# A minibinder for Immunity protein 26

The target was Immunity protein 26 of a polymorphic toxin system from Pseudomonadota.

Target sequence: MAKRAKIGDVVQILTSKGIAYAQFTHKNQRFGSLLSIFEGFYATSPKDFSEVVRGRPQFQAFFPLQAALDEGLLSIVANVPVSDCNYEFPRFRTRIVAPDGQCGPWWIWDGEHEVMLDRELTASELRYSLRGIISAPLLIDRIEQGYKPETHDV

Starting binder sequence: MKYELLTEEEIEEIVEKIKLQVELMKKKGVSKRKIYLYFDEAMNQYIDYPGSKEFIQKVQKLSTKLLKE

Folding the sequences together gives this model.
């Protein structure tokens, strides 16, 4: 039985390119655990996880974290404070895509409220992560591919 | 919009439909990445249903099983 995840937990993710790290930074009643994923592949465990999770993440994703820990897919290796730049609940972007591929307007979501845009995203809004839950295989694939939110729609 | 409780029976029915669809996708040569996207899309369809956490866990197990294949 894996231990119960807590805010600040640093999660080790094994990839084909080496070890990646994420931090459980927020909990949302609707979407569950938010992971902030950090750039870099490590050959061995770092000594100071505060440095690993400092700064702006590569991307952020809601993820069924406890289930993945219980299955042994990921593991907790540390608990450190969430850094100042990741402390605030981030903004996300979302839109409805119809079955025929037609896209609705963009919405910006702050964890509680959605605001519909009657325009295209700005450069800064393109950097907001897509709202939604992903599973472990897609999480790992995005890490390995160097995925960033601003390239999601390319 | 009001979402009814997602019962254990309904979860099993939806999971079985997902398994069947994935097997068809495999037979048609659909890539693993597209199948992962299908799993994740299915999880997101039910996120606002009460009881959906059990469903999401089951779908992640299916997705992880495919990863190990």
């Amino acid at each position: 039985m894996a231990k119960r995840a807590k805010i600040g937990d640093v999660v080790q993710i094994l990839t084909s390119k080496g070890i990646a790290y994420a931090q459980f930074t927020h909990k949302n009643q609707r979407f569950g655990s938010l992971l902030s994923i950090f750039e870099g592949f490590y050959a061995t465990s770092p000594k100071d996880f505060s440095e690993v999770v400092r700064g702006r993440p590569q991307f952020q994703a809601f993820f069924p974290l406890q289930a993945a820990l219980d299955e042994g897919l990921l593991s907790i290796v540390a608990n450190v404070p969430v850094s100042d730049c990741n402390y605030e609940f981030p903004r996300f972007r979302t839109r409805i895509v119809a079955p025929d591929g037609q896209c609705g307007p963009w919405w910006i979501w702050d964890g509680e409220h959605e605001v519909m845009l009657d325009r295209e995203l700005t450069a800064s809004e393109l950097r907001y992560s897509l709202r939604g839950i992903i599973s472990a295989p897609l999480l790992i694939d995005r890490i390995e591919q160097g995925y960033k939110p601003e390239t999601h729609d390319v | 919009m009001k979402y009814e409780l997602l019962t254990e029976e309904e979860i099993e029915e939806i999971v079985e439909k997902i398994k069947l669809q994935v097997e068809l996708m495999k037979k048609k040569g659909v890539s693993k990445r597209k199948i992962y996207l299908y799993f994740d899309e299915a999880m997101n369809q039910y996120i606002d249903y009460p009881g959906s956490k059990e469903f999401i866990q089951k779908v992640q197990k299916l997705s992880t099983k495919l990863l190990k294949e």

All structures and binding outcomes were computed rather than measured.

## The third helix and target P137

The first candidate carried Q60N+T64V+L67K, all in the binder's third helix. Q60 had touched target P64 and hydrogen-bonded to the backbone of target A136, T64 had rested on target L73, and L67 on target P137. With these edits, the binder ended up with far worse predicted binding than the starting design, which remained the current lead.

All three new residues kept those contacts, and binder K61 gained a salt bridge to target E71. The contacts therefore did not explain the loss, and no edit could be singled out.

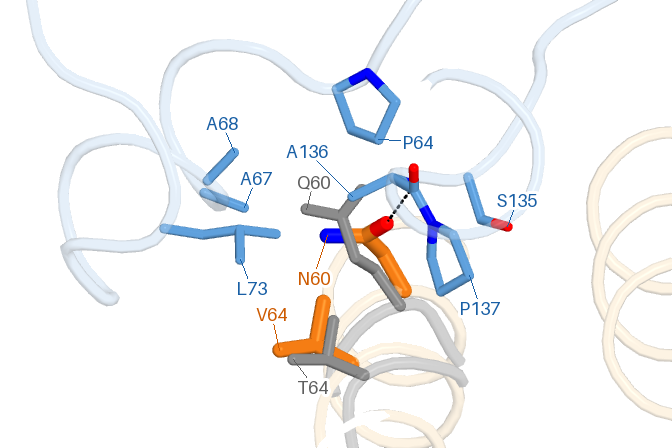
Q60N+T64V near target P64, L73 and A136, with old side chains in gray, new ones in orange and target residues in blue. In every panel, a dashed line is a polar contact in that particular model; the discussion ignores those that don't recur across predictions.

## Hydrophobic contacts at target L138 and F31

L37I altered a second-helix leucine that had lain against target L138. After this edit, the binder showed a predicted gain in affinity and became the current lead.

I37 touched the same target leucine. Isoleucine matches leucine in size and hydrophobicity but branches closer to the backbone, so the gain may have come from a better fit in shape.

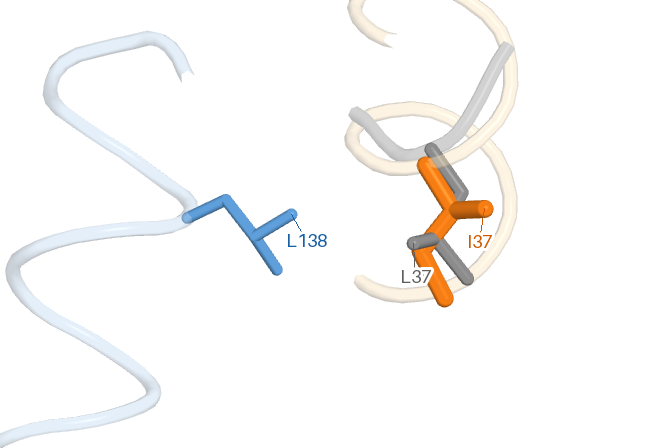
L37I beside target L138.

The next candidate was K17E+I47V+Q57K. K17, in the first helix, had made no lasting target contact; I47, in the loop after the second helix, had touched target F31 and I133; and Q57, in the third helix, had met target A67. Placed in the current lead, these edits shifted modelled binding favorably, and all three were carried forward.

V47 and K57 kept their predecessors' partners, E17 stayed out of the interface, and binder Q60 gained contact with target L73. The smaller valine may have suited the hydrophobic patch, or the redistributed charges may have helped, but their effects could not be separated.

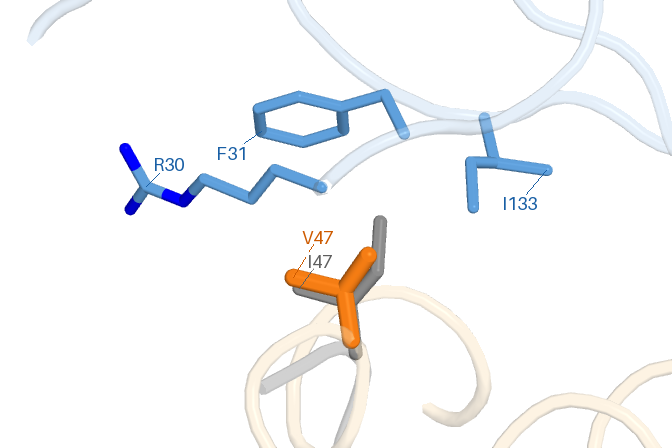
I47V among target R30, F31 and I133.

## The polar contacts around target S135

S63A removed the hydroxyl from a third-helix serine that had hydrogen-bonded to target S135 and touched target P137. Relative to the current lead, predicted binding persisted about unchanged, and the edit was not kept.

A63 still met target P137, but the hydrogen bond was gone, as was a contact between binder Q60 and target S135. The bond apparently added little, as can happen when a hydroxyl merely trades water for a protein partner.

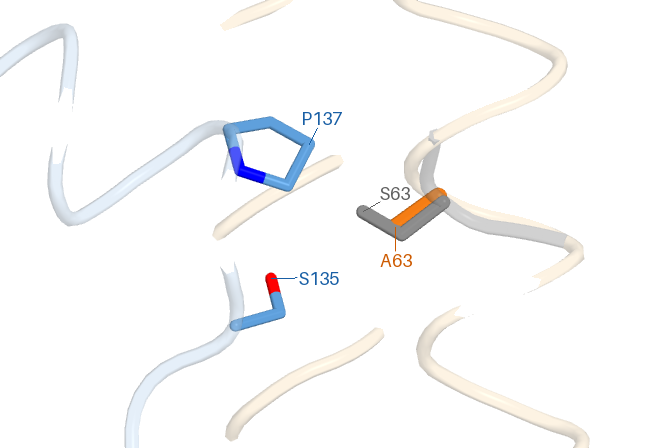
S63A beside target S135 and P137.

D40E+Q60M changed the second and third helices together. D40 had nestled against target I134, S135 and L138, hydrogen-bonding to both the backbone and side chain of S135. Q60 had touched target L73 and S135 and bonded to the backbone of target A136. Put simply, this binder was expected to stick about as tightly as before, and the current lead stood.

E40 touched target I134 and L138 without the hydrogen bonds, while M60 spread over target F63, P64, S135 and A136. Binder Y36 and L67 gained contacts with target D141 and I140, respectively, whereas binder I37, V47 and S63 lost interactions. New nonpolar packing may have offset the missing hydrogen bonds.

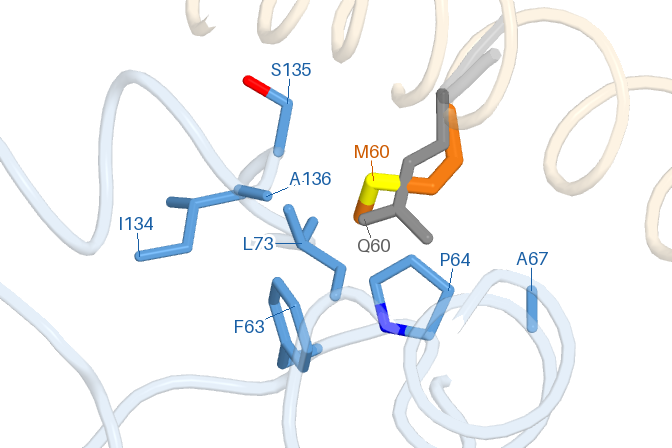
Q60M among target F63, P64, S135 and A136.

D40N+S63T+L67F replaced the aspartate and serine that had bonded to target S135, along with the leucine on target P137. Computationally, this candidate bound far less favorably than the current lead and was set aside.

N40 kept the bonds to target S135 and added one to the backbone of target I133. T63 touched target S135 and P137 without a hydrogen bond, and F67 covered target P137 and I140. Binder T64 gained a bond to target E71, while binder D48 and Q60 lost packing. The missing charge or the added bulk could have been responsible; new hydrogen bonds evidently did not guarantee a better prediction.

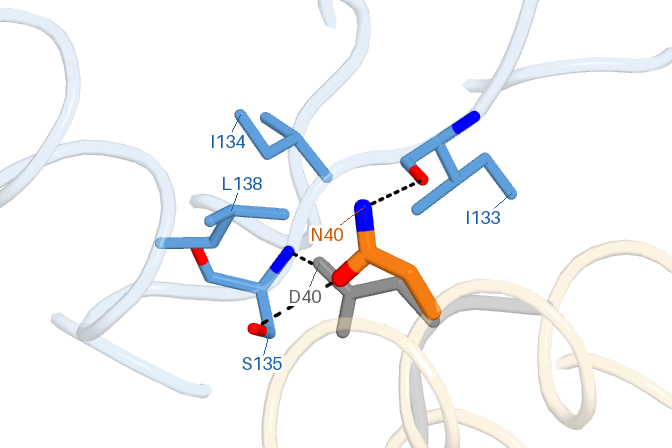
D40N beside target I133, I134, S135 and L138.

D40I, on its own, put a branched hydrocarbon in place of the carboxylate that had bonded to target S135. With this edit, the binder ended up with worse predicted binding, and the current lead was retained.

I40 still lay against target I134, S135 and L138, but its side chain could not hydrogen-bond. Binder I37 and Q60 also lost contacts. A likely cost was covering the target's polar groups without offering them a partner.

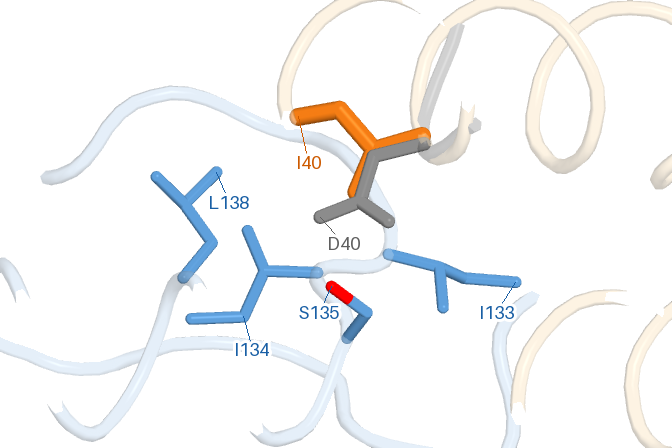
D40I near target I134, S135 and L138.

## The margins of the interface

V30A trimmed a residue in the loop before the second helix, where the valine had made no sustained contact with the target. After this edit, the binder showed approximate parity in predicted affinity with the current lead, which was kept.

A30 likewise found no target partner, so the side chain probably lay too far from the interface for this change to matter.

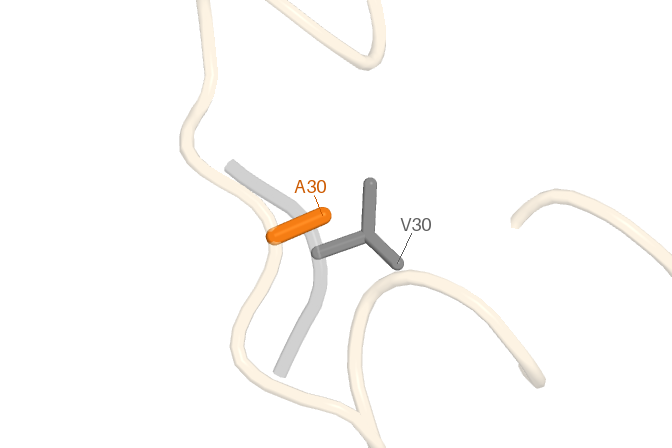
V30A, with no target residue close enough to be drawn.

I37V shortened the second-helix isoleucine that had leaned on target L138. Placed in the current lead, it left modelled binding about where it was and was not adopted.

V37 still reached target L138. Since isoleucine had outperformed leucine and valine roughly matched isoleucine, branching near the backbone seemed to matter more here than size.

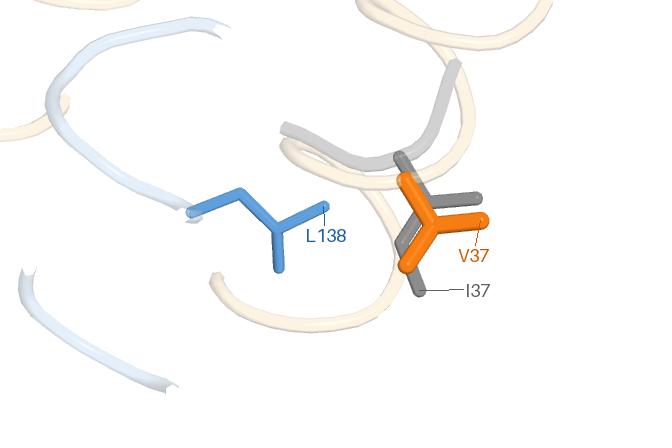
I37V beside target L138.

L20K+L67K exchanged two leucines for lysines. L20, in the first helix, had lacked a persistent target contact, while L67, near the end of the third, had touched target P137. Relative to the current lead, predicted binding improved, and both edits were carried forward.

K20 remained outside the interface, and K67 lay along target P137 and I140. Binder K61 gained a salt bridge to target E71, although binder S63 lost its bond to target S135 and binder T64 left target L73. Lysine's long hydrocarbon stem may have supplied packing while its charge stayed in water. L67K had also been in the first candidate, however, so its value either depended on context or was masked by the accompanying edits, and neither lysine could take sole credit.

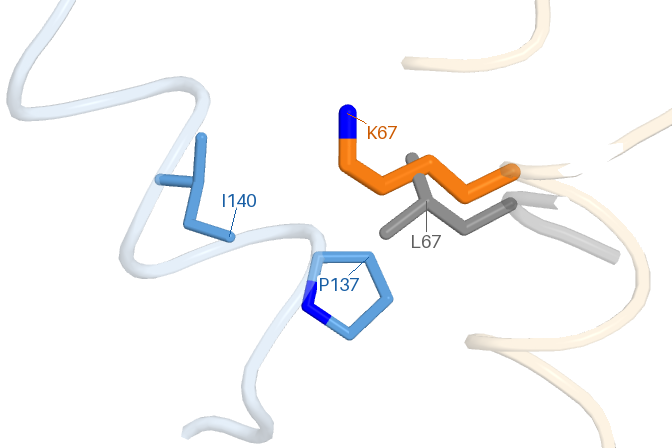
L67K beside target P137 and I140.

## The face opposite target G132 to S135

D40F+Q60K+K61H replaced three polar residues. D40 had bonded to target S135, Q60 to the backbone of target A136, and third-helix K61 had paired with target E71. Put simply, the edits were predicted to make the binder stick far less tightly, and they were dropped.

The binder could not be placed reliably on the target, so no new contacts could be assigned. Crowding by the aromatic ring and the removal of several polar interactions were both plausible causes.

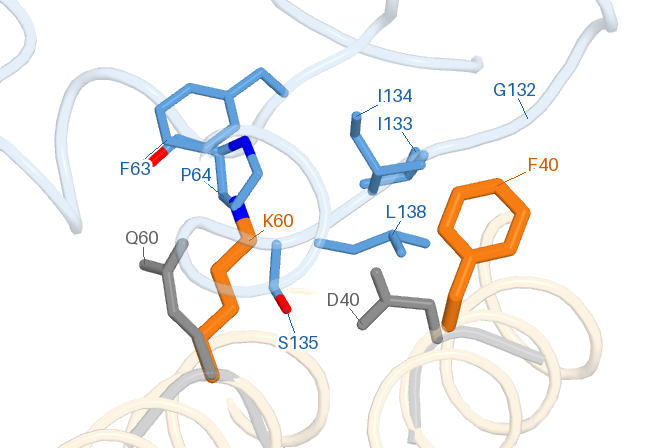
Q60K+D40F laid onto the earlier design's pose, near target F63, P64, I134, S135 and L138.

D40F appeared again in Y36F+D40F+N44G, all in the second helix. Alongside the bonds from D40 to target S135, Y36 had touched target P137 and L138, and N44 had met target G132 and I133, bonding to the latter's backbone. Computationally, this candidate compared very unfavorably with the current lead and was not kept.

Its position on the target was again uncertain. The edits removed two side chains that had recognized the target loop's backbone, and glycine tends to loosen helices, so several defects may have combined.

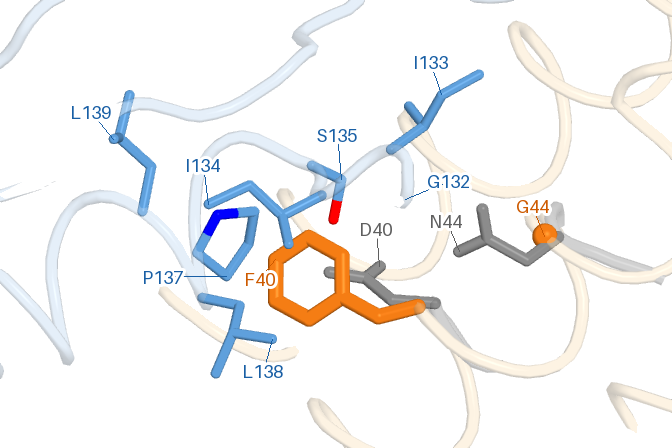
D40F+N44G laid onto the earlier design's pose, near target G132, I133, I134 and S135.

D40P+I56M+S63P changed the aspartate facing target S135 and two third-helix residues: I56, which had touched target P64, and S63, which had touched target P137. As for this candidate, it ended up with far worse predicted binding, leaving the current lead in place.

No dependable arrangement of the complex emerged. Proline lacks the backbone hydrogen that sustains a helix, so the prolines may have distorted both binding helices. The contribution of I56M was unknown.

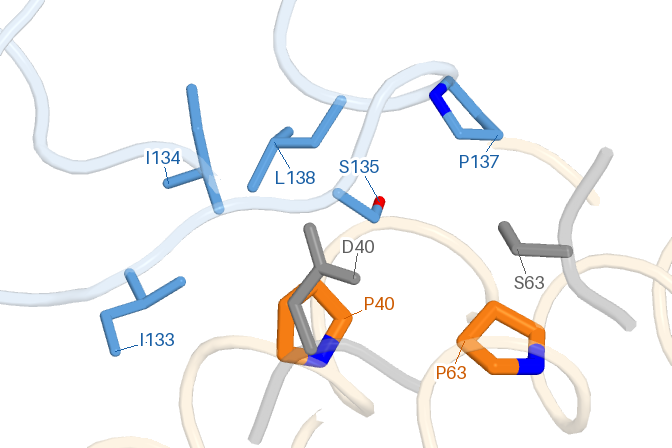
D40P+S63P near target I134, S135, P137 and L138.

M43R+V47I replaced the second-helix methionine that had stretched across target I133, I134 and S135, and restored isoleucine where V47 had touched target F31 and I133. After these edits, the binder showed a large predicted loss in affinity relative to the current lead, and neither was retained.

The binder sat differently on the target: R43 had no consistent partner, and I47 touched only target I133. Because I47 had been compatible with the original arrangement, suspicion fell on placing a charge against a largely hydrophobic surface, although M43R was not tested alone.

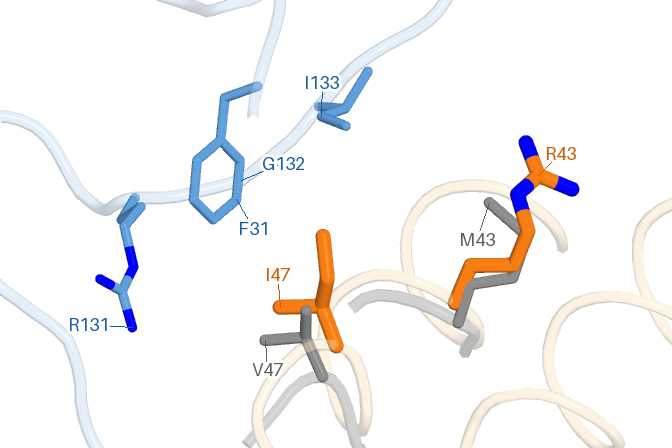
M43R+V47I near target F31, R131, G132 and I133, with the old binder laid onto the new pose.

D40I was then tried in the current lead, which now carried K20 and K67 and in which D40 had still bonded to target S135. In this setting, it shifted modelled binding very unfavorably and was discarded.

I40 touched only target I134 and L138. Binder R33 lost its packing against target D141 and Q145, and binder I37 parted from target L138. This isolated loss, larger than before, suggested that the aspartate helped seat the whole second helix.

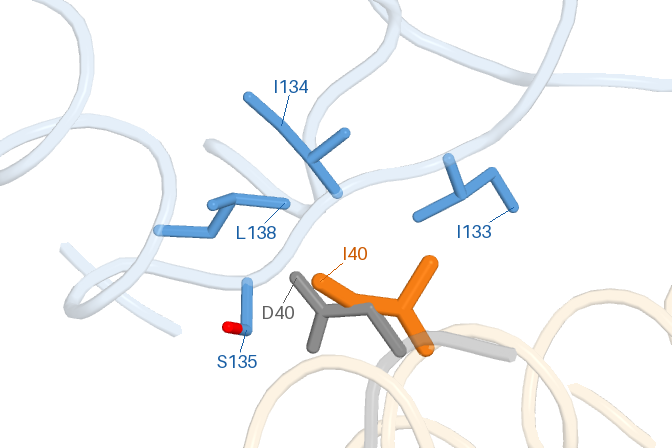
D40I among target I133, I134, S135 and L138.

M43Y+I56V enlarged the residue that had spanned target I133, I134 and S135 and shortened the one on target P64. Relative to the current lead, predicted binding deteriorated greatly, and the pair was rejected.

The complex was too uncertain for its contacts to be read. A rigid ring may not have fitted where flexible methionine had, and valine may have weakened the contact with target P64.

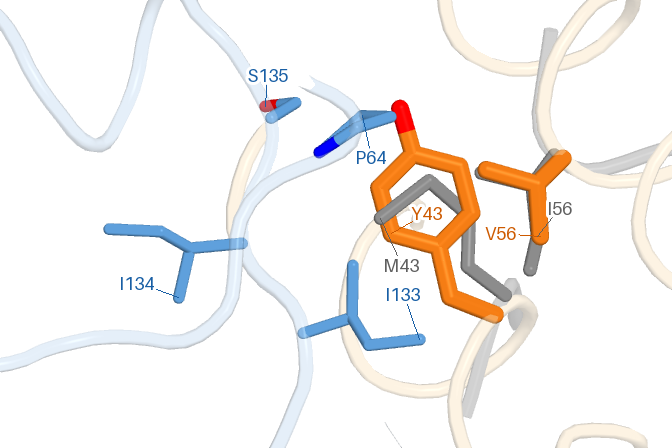
M43Y+I56V near target P64, I133, I134 and S135.

## The interface as a whole

The best design carried K17E+L20K+L37I+I47V+Q57K+L67K. It was predicted to bind far better than the starting design, and its interface was modelled with confidence.

Final binder sequence: MKYELLTEEEIEEIVEEIKKQVELMKKKGVSKRKIYIYFDEAMNQYVDYPGSKEFIKKVQKLSTKLKKE

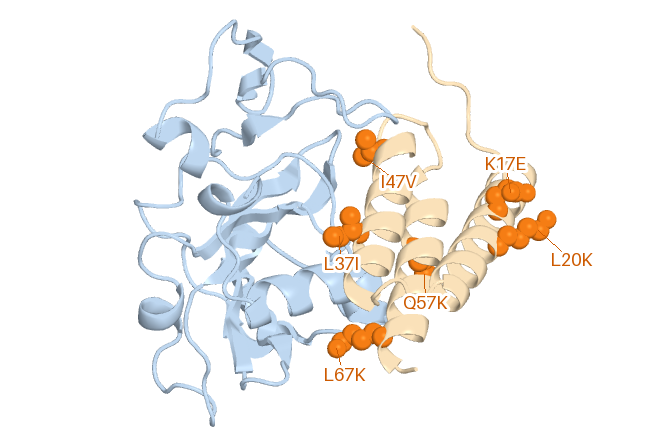
The final complex, with the target in pale blue, the binder in pale orange and side chains that differ from the start as orange spheres.

The predictions favored a second helix that matched the target's G132 to S135 loop: aspartate at binder position 40 bonding to target S135, flexible, nonpolar methionine at 43, and asparagine at 44 bonding to the backbone of target I133. Of these, only position 40 was tested alone. Around this center, they favored isoleucine or valine at binder position 37 against target L138. The best design also set Y36 on target P137 and L138, a small hydrophobic V47 on target F31 and I133, and I56 on target P64.

Further along the third helix, the favored arrangement had Q60 bonding to the backbone of target A136, a small serine or alanine at 63, and K67 across target P137 and I140. Binder R33, D48 and K61 supplied complementary charges to target D141, R30 and E71, respectively.

The predictions disfavored hydrophobic replacements for binder D40, though glutamate was tolerated alongside Q60M. They also went against combinations that put arginine or tyrosine at binder position 43, or proline or glycine within the binding helices.